# Fitting a nanobody to a UPF0235 protein

How does a binder cover greasy side chains when charged ones sit right beside them? Burying a leucine is generally favorable, but taking water away from a carboxylate or an amine is costly unless a polar partner replaces it. The UPF0235 protein BWX44_01260, from Spirochaetota, poses this problem along a helix near its N-terminus, flanked by strands.

Target sequence: MRTPSARLLEHLDILKPALHEEKEGIVLDVYVIPRAPYDSVEGLRDGRILLRVKAAPEKGKANEAVLDLIADYFDIASSNLRILRGHSSKRKSILLQSFRENR

Starting nanobody: QVQLQESGGGLVQPGGSLRLSCAASGRTSSRNTMSWFRQAPGKEREFVAVASSGGDLKFYADSVQGRFTVSRDDAKNTVYLQMNSLKPEDTAVYYCAIYDSRSLYRVYHYWGQGTQVTVSS

Predicted structure:
Amino acid sequence: MRTPSARLLEHLDILKPALHEEKEGIVLDVYVIPRAPYDSVEGLRDGRILLRVKAAPEKGKANEAVLDLIADYFDIASSNLRILRGHSSKRKSILLQSFRENR
Amino acid sequence: QVQLQESGGGLVQPGGSLRLSCAASGRTSSRNTMSWFRQAPGKEREFVAVASSGGDLKFYADSVQGRFTVSRDDAKNTVYLQMNSLKPEDTAVYYCAIYDSRSLYRVYHYWGQGTQVTVSS
């Protein structure tokens, strides 16, 4: 059985307004700024984790960049992440599947 | 500095229950995460449970989900672990940890000394 990443545990309390428990894991509510000069996790804005990504706003590119940024920031496998809601929106909900191996 | 002291460990039969406590002394911010880890002989330390401040978010390892309950008394800076339906596989030293998040860039963490839980016939 896997331990949750230390980076998730380290930032859990600060980020908790944007985190919600669901049956399959943790949902992260994010707000995405595309075409930024750099990729970054910038804290909270209006109850969402503010993300900047360099990727263009076209649906597939920004979405891939968001998942990669979250995976890198929390030091987790991107296969444990998927977008639940907001595929075409700057406001996205992303599922982190807790305690799961790669399929 | 923050010091953590676990208590409540002991010997119990399979199917039994124990309640662990861990009190933090010293200065912490109001925003911290308290968690339980355990380490069995010959194994790496593994995650058991975590609670955010106020108990708003709680997560459990799959192996203890439904059997263990984490809770907090923030006025006492104390985290609890109620362990029910104990199995021999739960035998380990249980450690308390606190992650004191000051910002996205400053997180301090501290560990307790551990308390032994032994589940045996």

All structures here are models, and the effects on binding are estimates that no experiment has tested. Numbering runs sequentially along each chain and follows no antibody scheme. Residues belong to the binder unless marked as the target's. Each round alters the parent, meaning the best design so far.

## CDR2 and CDR3 along the helix

Q: What follows from K58→E/Y99→H, in CDR2 and CDR3?

A: Predicted affinity is about the same, and the parent stays. Position 58 only grazes target E21 with either charge. Y99 lies against target L9 and E10, which histidine hardly reaches, so that packing may be dispensable.

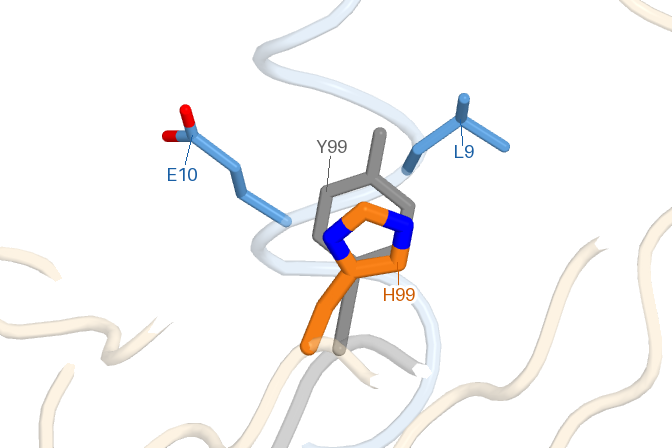
Y99→H beside target L9 and E10, with the old side chain gray, the new one orange and the target's residues blue. Here and below, any dashes link polar atoms that lie close in one sampled model; a bond that most other predictions lack is treated as absent in the text.

Q: How does V50→Q/F59→Y fare in CDR2?

A: It underperforms in silico, with no reliable placement on the target. In the parent, V50 touches target L9, and F59 meets target L12, E21 and I26. Both changes add polar groups to a largely hydrophobic patch, a plausible cost.

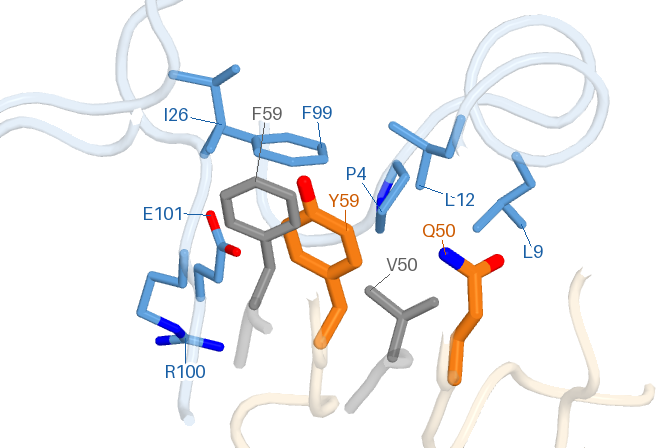
V50→Q/F59→Y near target P4, L9, L12 and I26.

Q: What about two aspartates in CDR3, Y99→D/S101→D?

A: The pair scores below the parent, and its binding mode is uncertain. Both original residues contact target E10, so the new carboxylates may be repelled there.

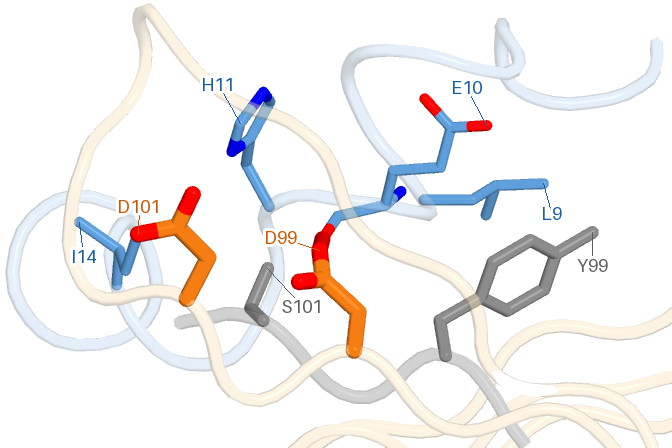
Y99→D/S101→D with target L9, E10, H11 and I14.

Q: And two alanines in that loop, S101→A/V107→A?

A: Predicted affinity is far higher, and this becomes the parent. A101 gives up serine's hydrogen bond to the backbone of target E10 but still touches target I14. A107 stays against target E10, while Y105 gains packing on target V41. Smaller side chains may let the loop settle, though neither change can be credited alone.

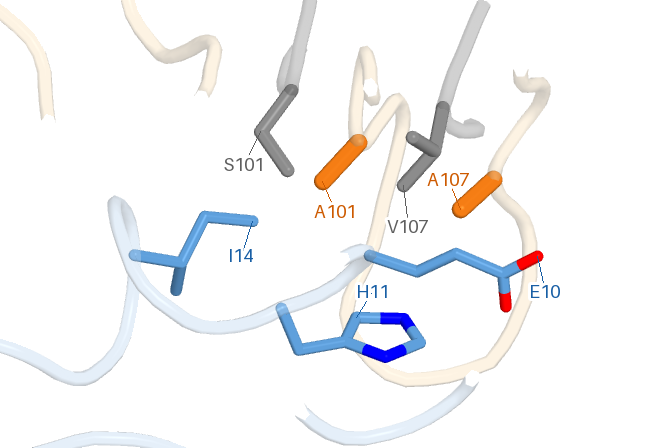
S101→A/V107→A with target E10, H11 and I14.

Q: Still in CDR3, what does A101→P/H109→E do?

A: It is predicted to be tolerated, without gain, and is not kept. Proline meets target I14 as alanine does. E109 replaces a hydrogen bond to target E10 with a nearby like charge. Elsewhere, V50 gains target L12 and R31 loses target I14. These contacts do not clearly explain the neutral result.

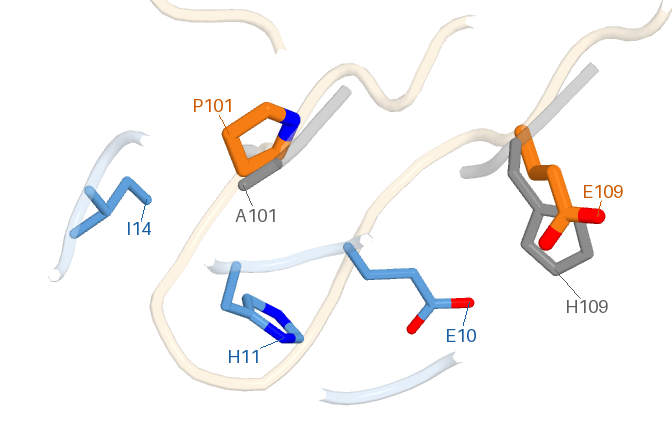
A101→P/H109→E near target E10, H11 and I14.

## CDR1 and the middle of CDR3

Q: What happens with R31→Q/S103→E, one change in each of these loops?

A: The changes are predicted to destabilize the complex. R31 rests on target I14, whereas glutamine merely brushes target D13. Position 103 keeps its backbone hydrogen bond to target H11. A101 gains contact with that histidine, but Y105 loses its packing on target V41, so the losses may outweigh the gain.

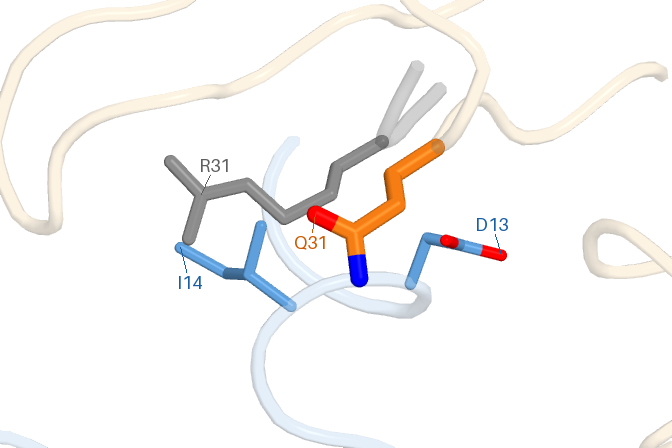
R31→Q beside target D13 and I14.

Q: Does a different ring, Y105→H, matter?

A: The variant scores level with the parent, which is retained. Histidine preserves the hydrogen bond to the backbone of target V41 while shedding tyrosine's packing on target V41 and Y73. The bond may be the more useful part.

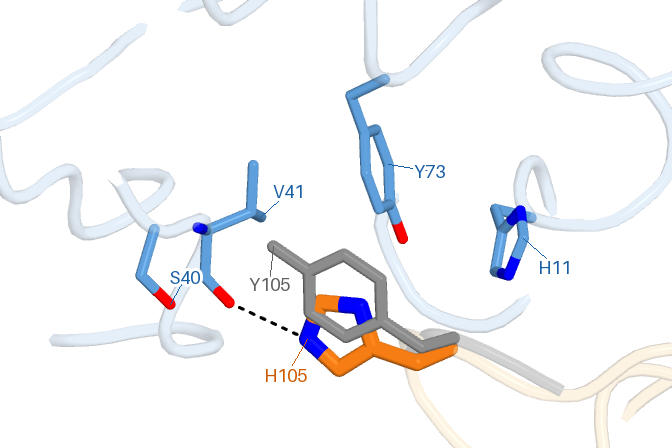
Y105→H among target H11, S40, V41 and Y73.

Q: Where does R31→N/A107→T land?

A: It scores below the parent. N31 still touches target I14, and T107 target E10. V50 and H109 gain packing, while Y105 loses its packing on target V41. Extra bulk at 107 might shift the loop, but the contacts leave the cause open.

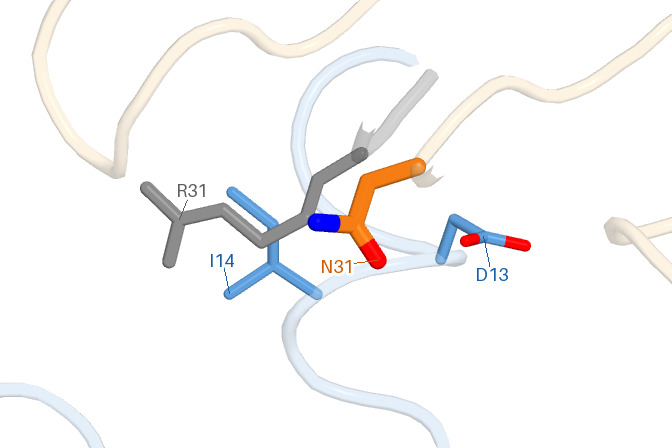
R31→N beside target D13 and I14.

## CDR3 between helix and strand

Q: What comes of shortening two side chains, S52→G/L104→V?

A: Predicted affinity is far lower, and no dependable pose emerges. In the parent, L104 lies against target E42 and G43, its backbone hydrogen-bonded to target H11 and Y73. S52, in CDR2, skims target D13 and K16. Valine may fit poorly, glycine may loosen CDR2, or both.

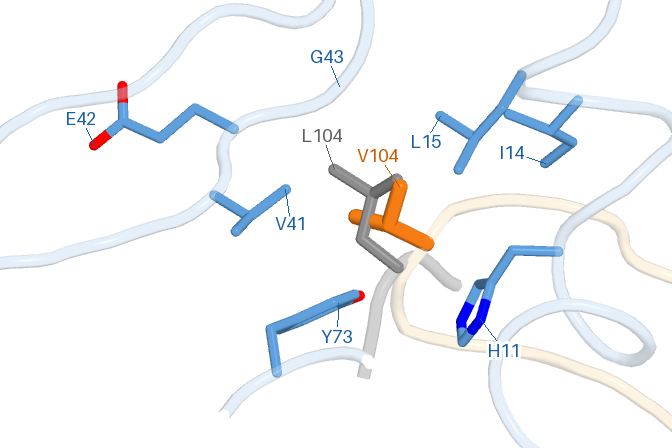
L104→V amid target H11, L15, E42, G43 and Y73.

Q: What if that side chain grows instead, as L104→Y?

A: This is predicted to be severely damaging. Tyrosine still reaches target E42 and G43, but both backbone hydrogen bonds disappear. Y105 also loses its bond and packing with target V41, and F59 leaves target E21. The ring probably forces the loop out of position.

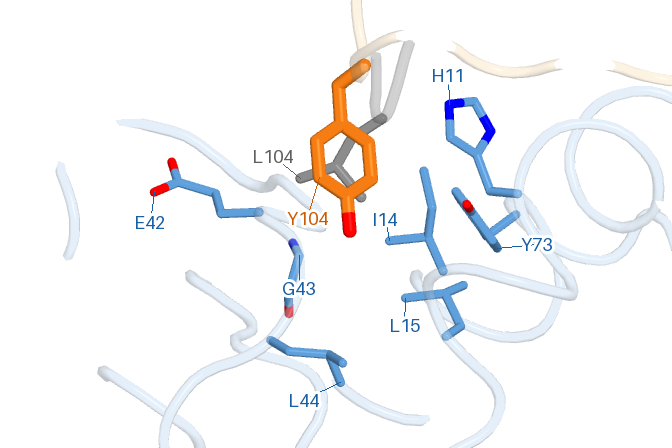
L104→Y amid target H11, E42, G43, L44 and Y73.

Q: How does replacing two leucines, L57→M/L104→E, turn out?

A: It underperforms badly in silico, with no trustworthy pose. The parent's L57, in CDR2, covers target L12, K16 and L19. Burying a charge at 104 is a likely penalty, although methionine's share is unknown.

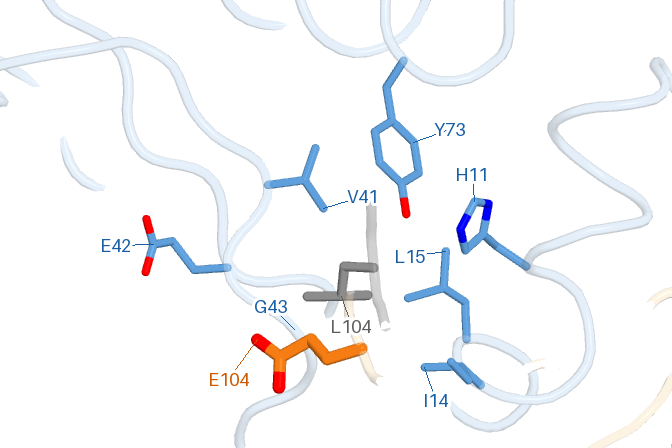
L104→E laid onto the parent's pose, near target H11, L15, E42, G43 and Y73.

Q: And leucine's isomer, L104→I?

A: Predicted affinity is lower. Isoleucine keeps both backbone bonds and touches target L15, V41, G43 and Y73, and V50 gains target L12. However, H109 loses its hydrogen bond to target E10. Branching next to the backbone may strain the loop, so added contacts need not mean a better fit.

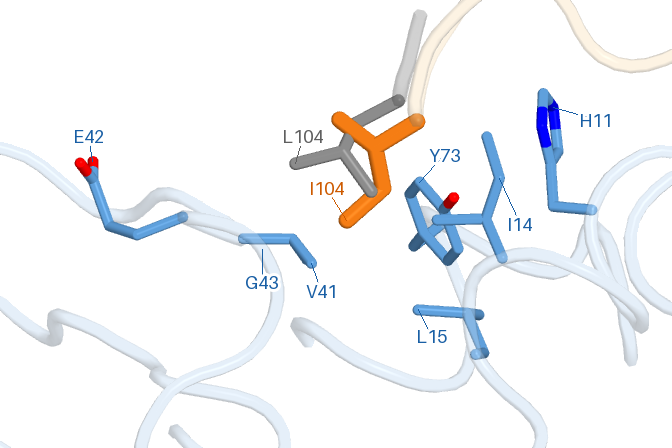
L104→I amid target H11, L15, V41, G43 and Y73.

Q: What does A101→Y do earlier in the loop?

A: It is predicted to destabilize the complex greatly, and the binder cannot be placed with confidence. Alanine sits against target I14, in a space that accepts serine or proline but seems too tight for an aromatic ring.

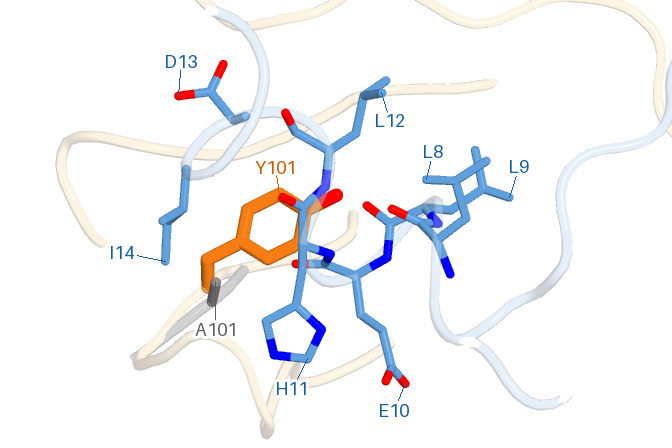
A101→Y laid onto the parent's pose, along target L8 to I14.

## The loops around the helix

Q: What is the effect of two threonines in CDR2, S52→T/K58→T?

A: The pair outperforms the parent in silico and is carried forward. Where serine makes only glancing contact, T52 packs against target L12, D13 and K16. T58, like lysine, scarcely meets target E21. T33 gains a hydrogen bond to the backbone of target L9, V50 reaches target L12, and Y99 reaches target A6. The added methyl at 52 could explain this, but it is not tested alone.

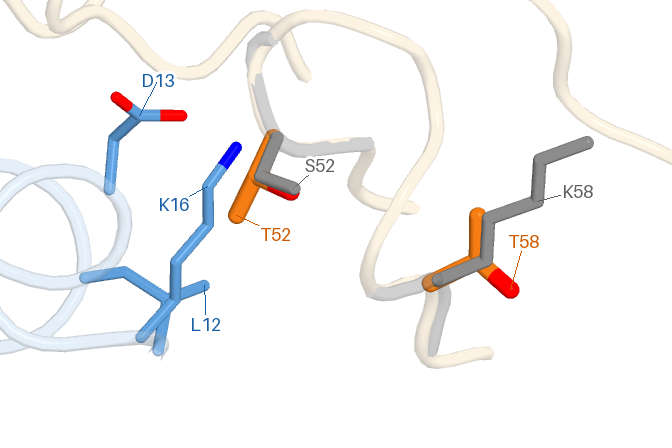
S52→T/K58→T with target L12, D13 and K16.

Q: How does CDR3 respond to Y99→L/Y105→R?

A: Predicted affinity falls. Leucine keeps target L9 and E10 but misses target A6. Arginine only brushes target H11, giving up the bond to target V41 and the packing on target Y73. H109 gains some packing, while F47 and L104 lose some. Either change could be responsible.

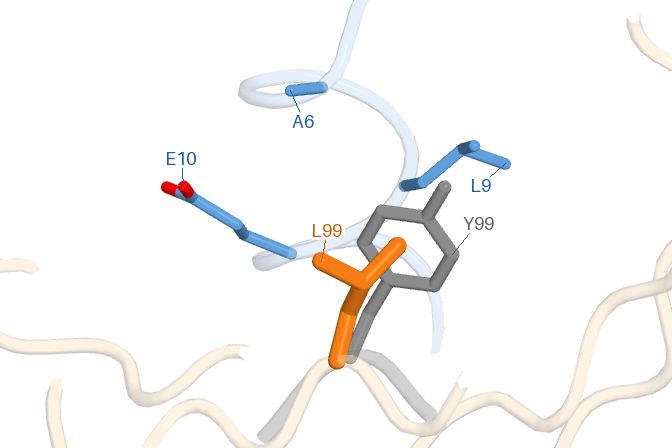
Y99→L beside target A6, L9 and E10.

Q: What about that arginine with a CDR2 change, S53→D/Y105→R?

A: This scores far below the parent. R105 loses the same contacts as before. D53 keeps its backbone bonds to target D13 and K16 but lacks serine's side-chain bonds to them, and the T33 bond to target L9 also goes. Aspartate cannot donate a hydrogen bond as a hydroxyl does, and it brings negative charge near target D13, which may explain the steeper drop.

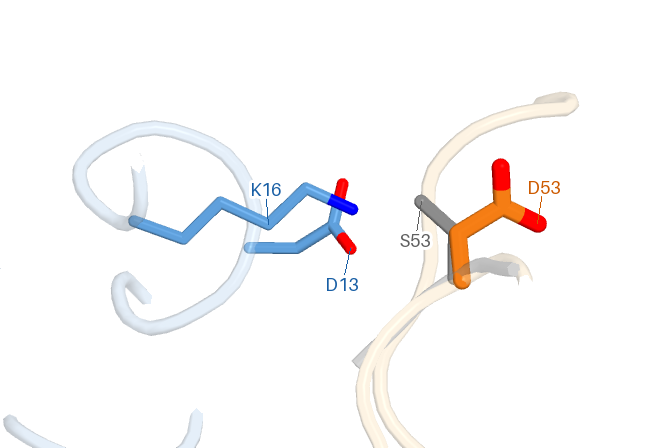
S53→D beside target D13 and K16.

Q: What does an amide, Y105→Q, do on its own?

A: It is predicted to be damaging. Glutamine only skims target H11, V41 and Y73, and the hydrogen bond to the backbone of target V41 is gone. Since histidine keeps that bond and is tolerated, a rigid ring may hold the polar group in place.

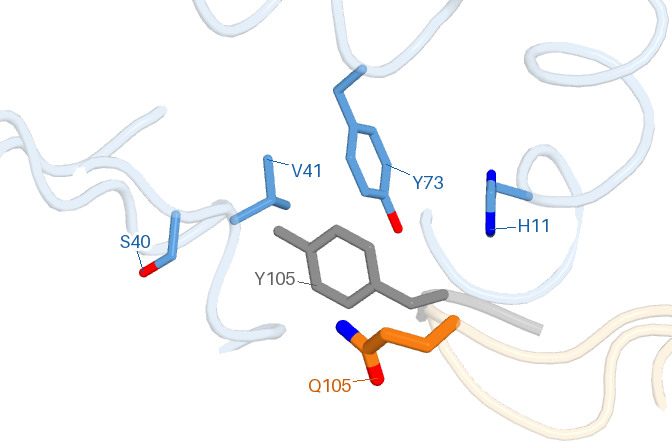
Y105→Q among target H11, S40, V41 and Y73.

Q: Back in CDR1, what follows from R31→F?

A: The change is predicted to be advantageous and joins the parent. Like arginine, phenylalanine rests on target I14, but an uncharged ring probably suits that hydrophobic side chain better. The N32 backbone gains a hydrogen bond to target D13, F59 reaches target F99, and D62 meets target M1. T52 loses its packing on target K16, as does A101 on target I14.

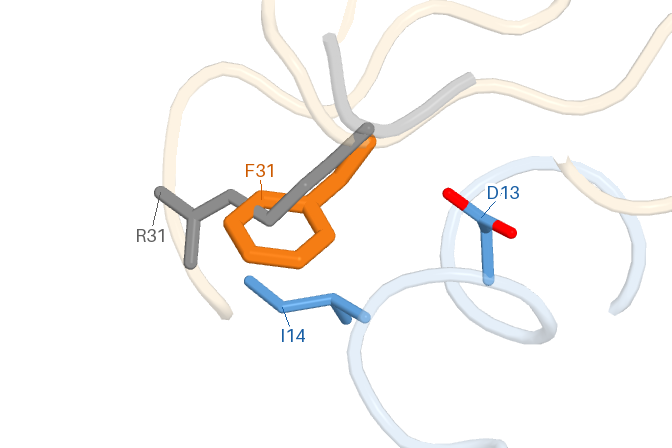
R31→F beside target D13 and I14.

Q: And T52→G in CDR2?

A: Predicted affinity is much lower, so threonine stays. Glycine retains only faint contact with target L12 and D13, and D56 loses its packing on target K16. A side chain here likely fills a gap and restrains the loop.

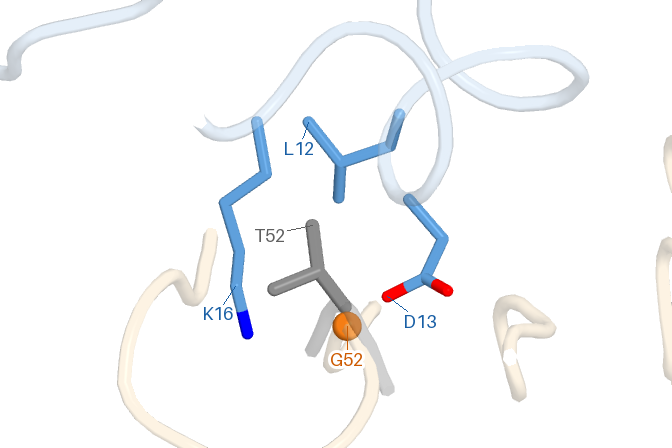
T52→G with target L12, D13 and K16.

## The whole interface

The best design carries R31→F/S52→T/K58→T/S101→A/V107→A. It scores far above the starting nanobody, and its interface is modeled with confidence.

Final sequence: QVQLQESGGGLVQPGGSLRLSCAASGRTSSFNTMSWFRQAPGKEREFVAVATSGGDLTFYADSVQGRFTVSRDDAKNTVYLQMNSLKPEDTAVYYCAIYDARSLYRAYHYWGQGTQVTVSS

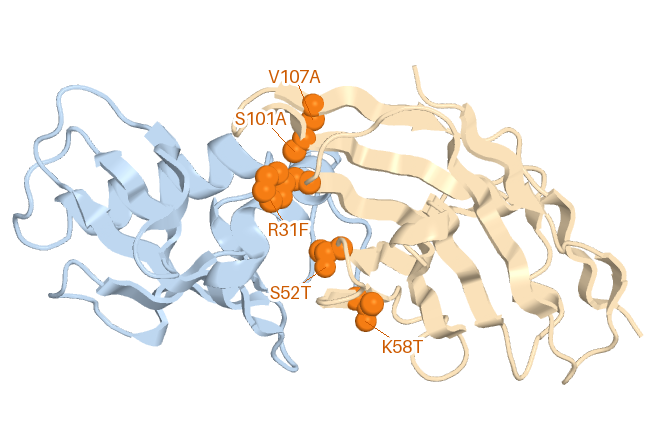
The final complex, with the target pale blue, the binder pale orange and the side chains that differ from the start as orange spheres.

The predictions favor hydrophobic cover for the target's greasy residues: F37, V50 and Y99 on target L9, F59 on target L12 and I26, L57 on target L19, and F31 on target I14. The charges between them receive polar partners, with S53 bonding to target D13 and K16 and D56 forming a salt bridge to that lysine. Threonine is favored at 52, as is the alanine pair at 101 and 107. Toward the strand, leucine is the best residue tried at 104, and 105 does best with a ring that can hydrogen-bond to the backbone of target V41.

The models argue most directly against glycine at 52, tyrosine at 101, tyrosine or isoleucine at 104, and glutamine at 105. Paired changes also suggest avoiding added polarity at 50 and 59, arginine at 105, and acidic side chains at 53, 99, 101 and 104.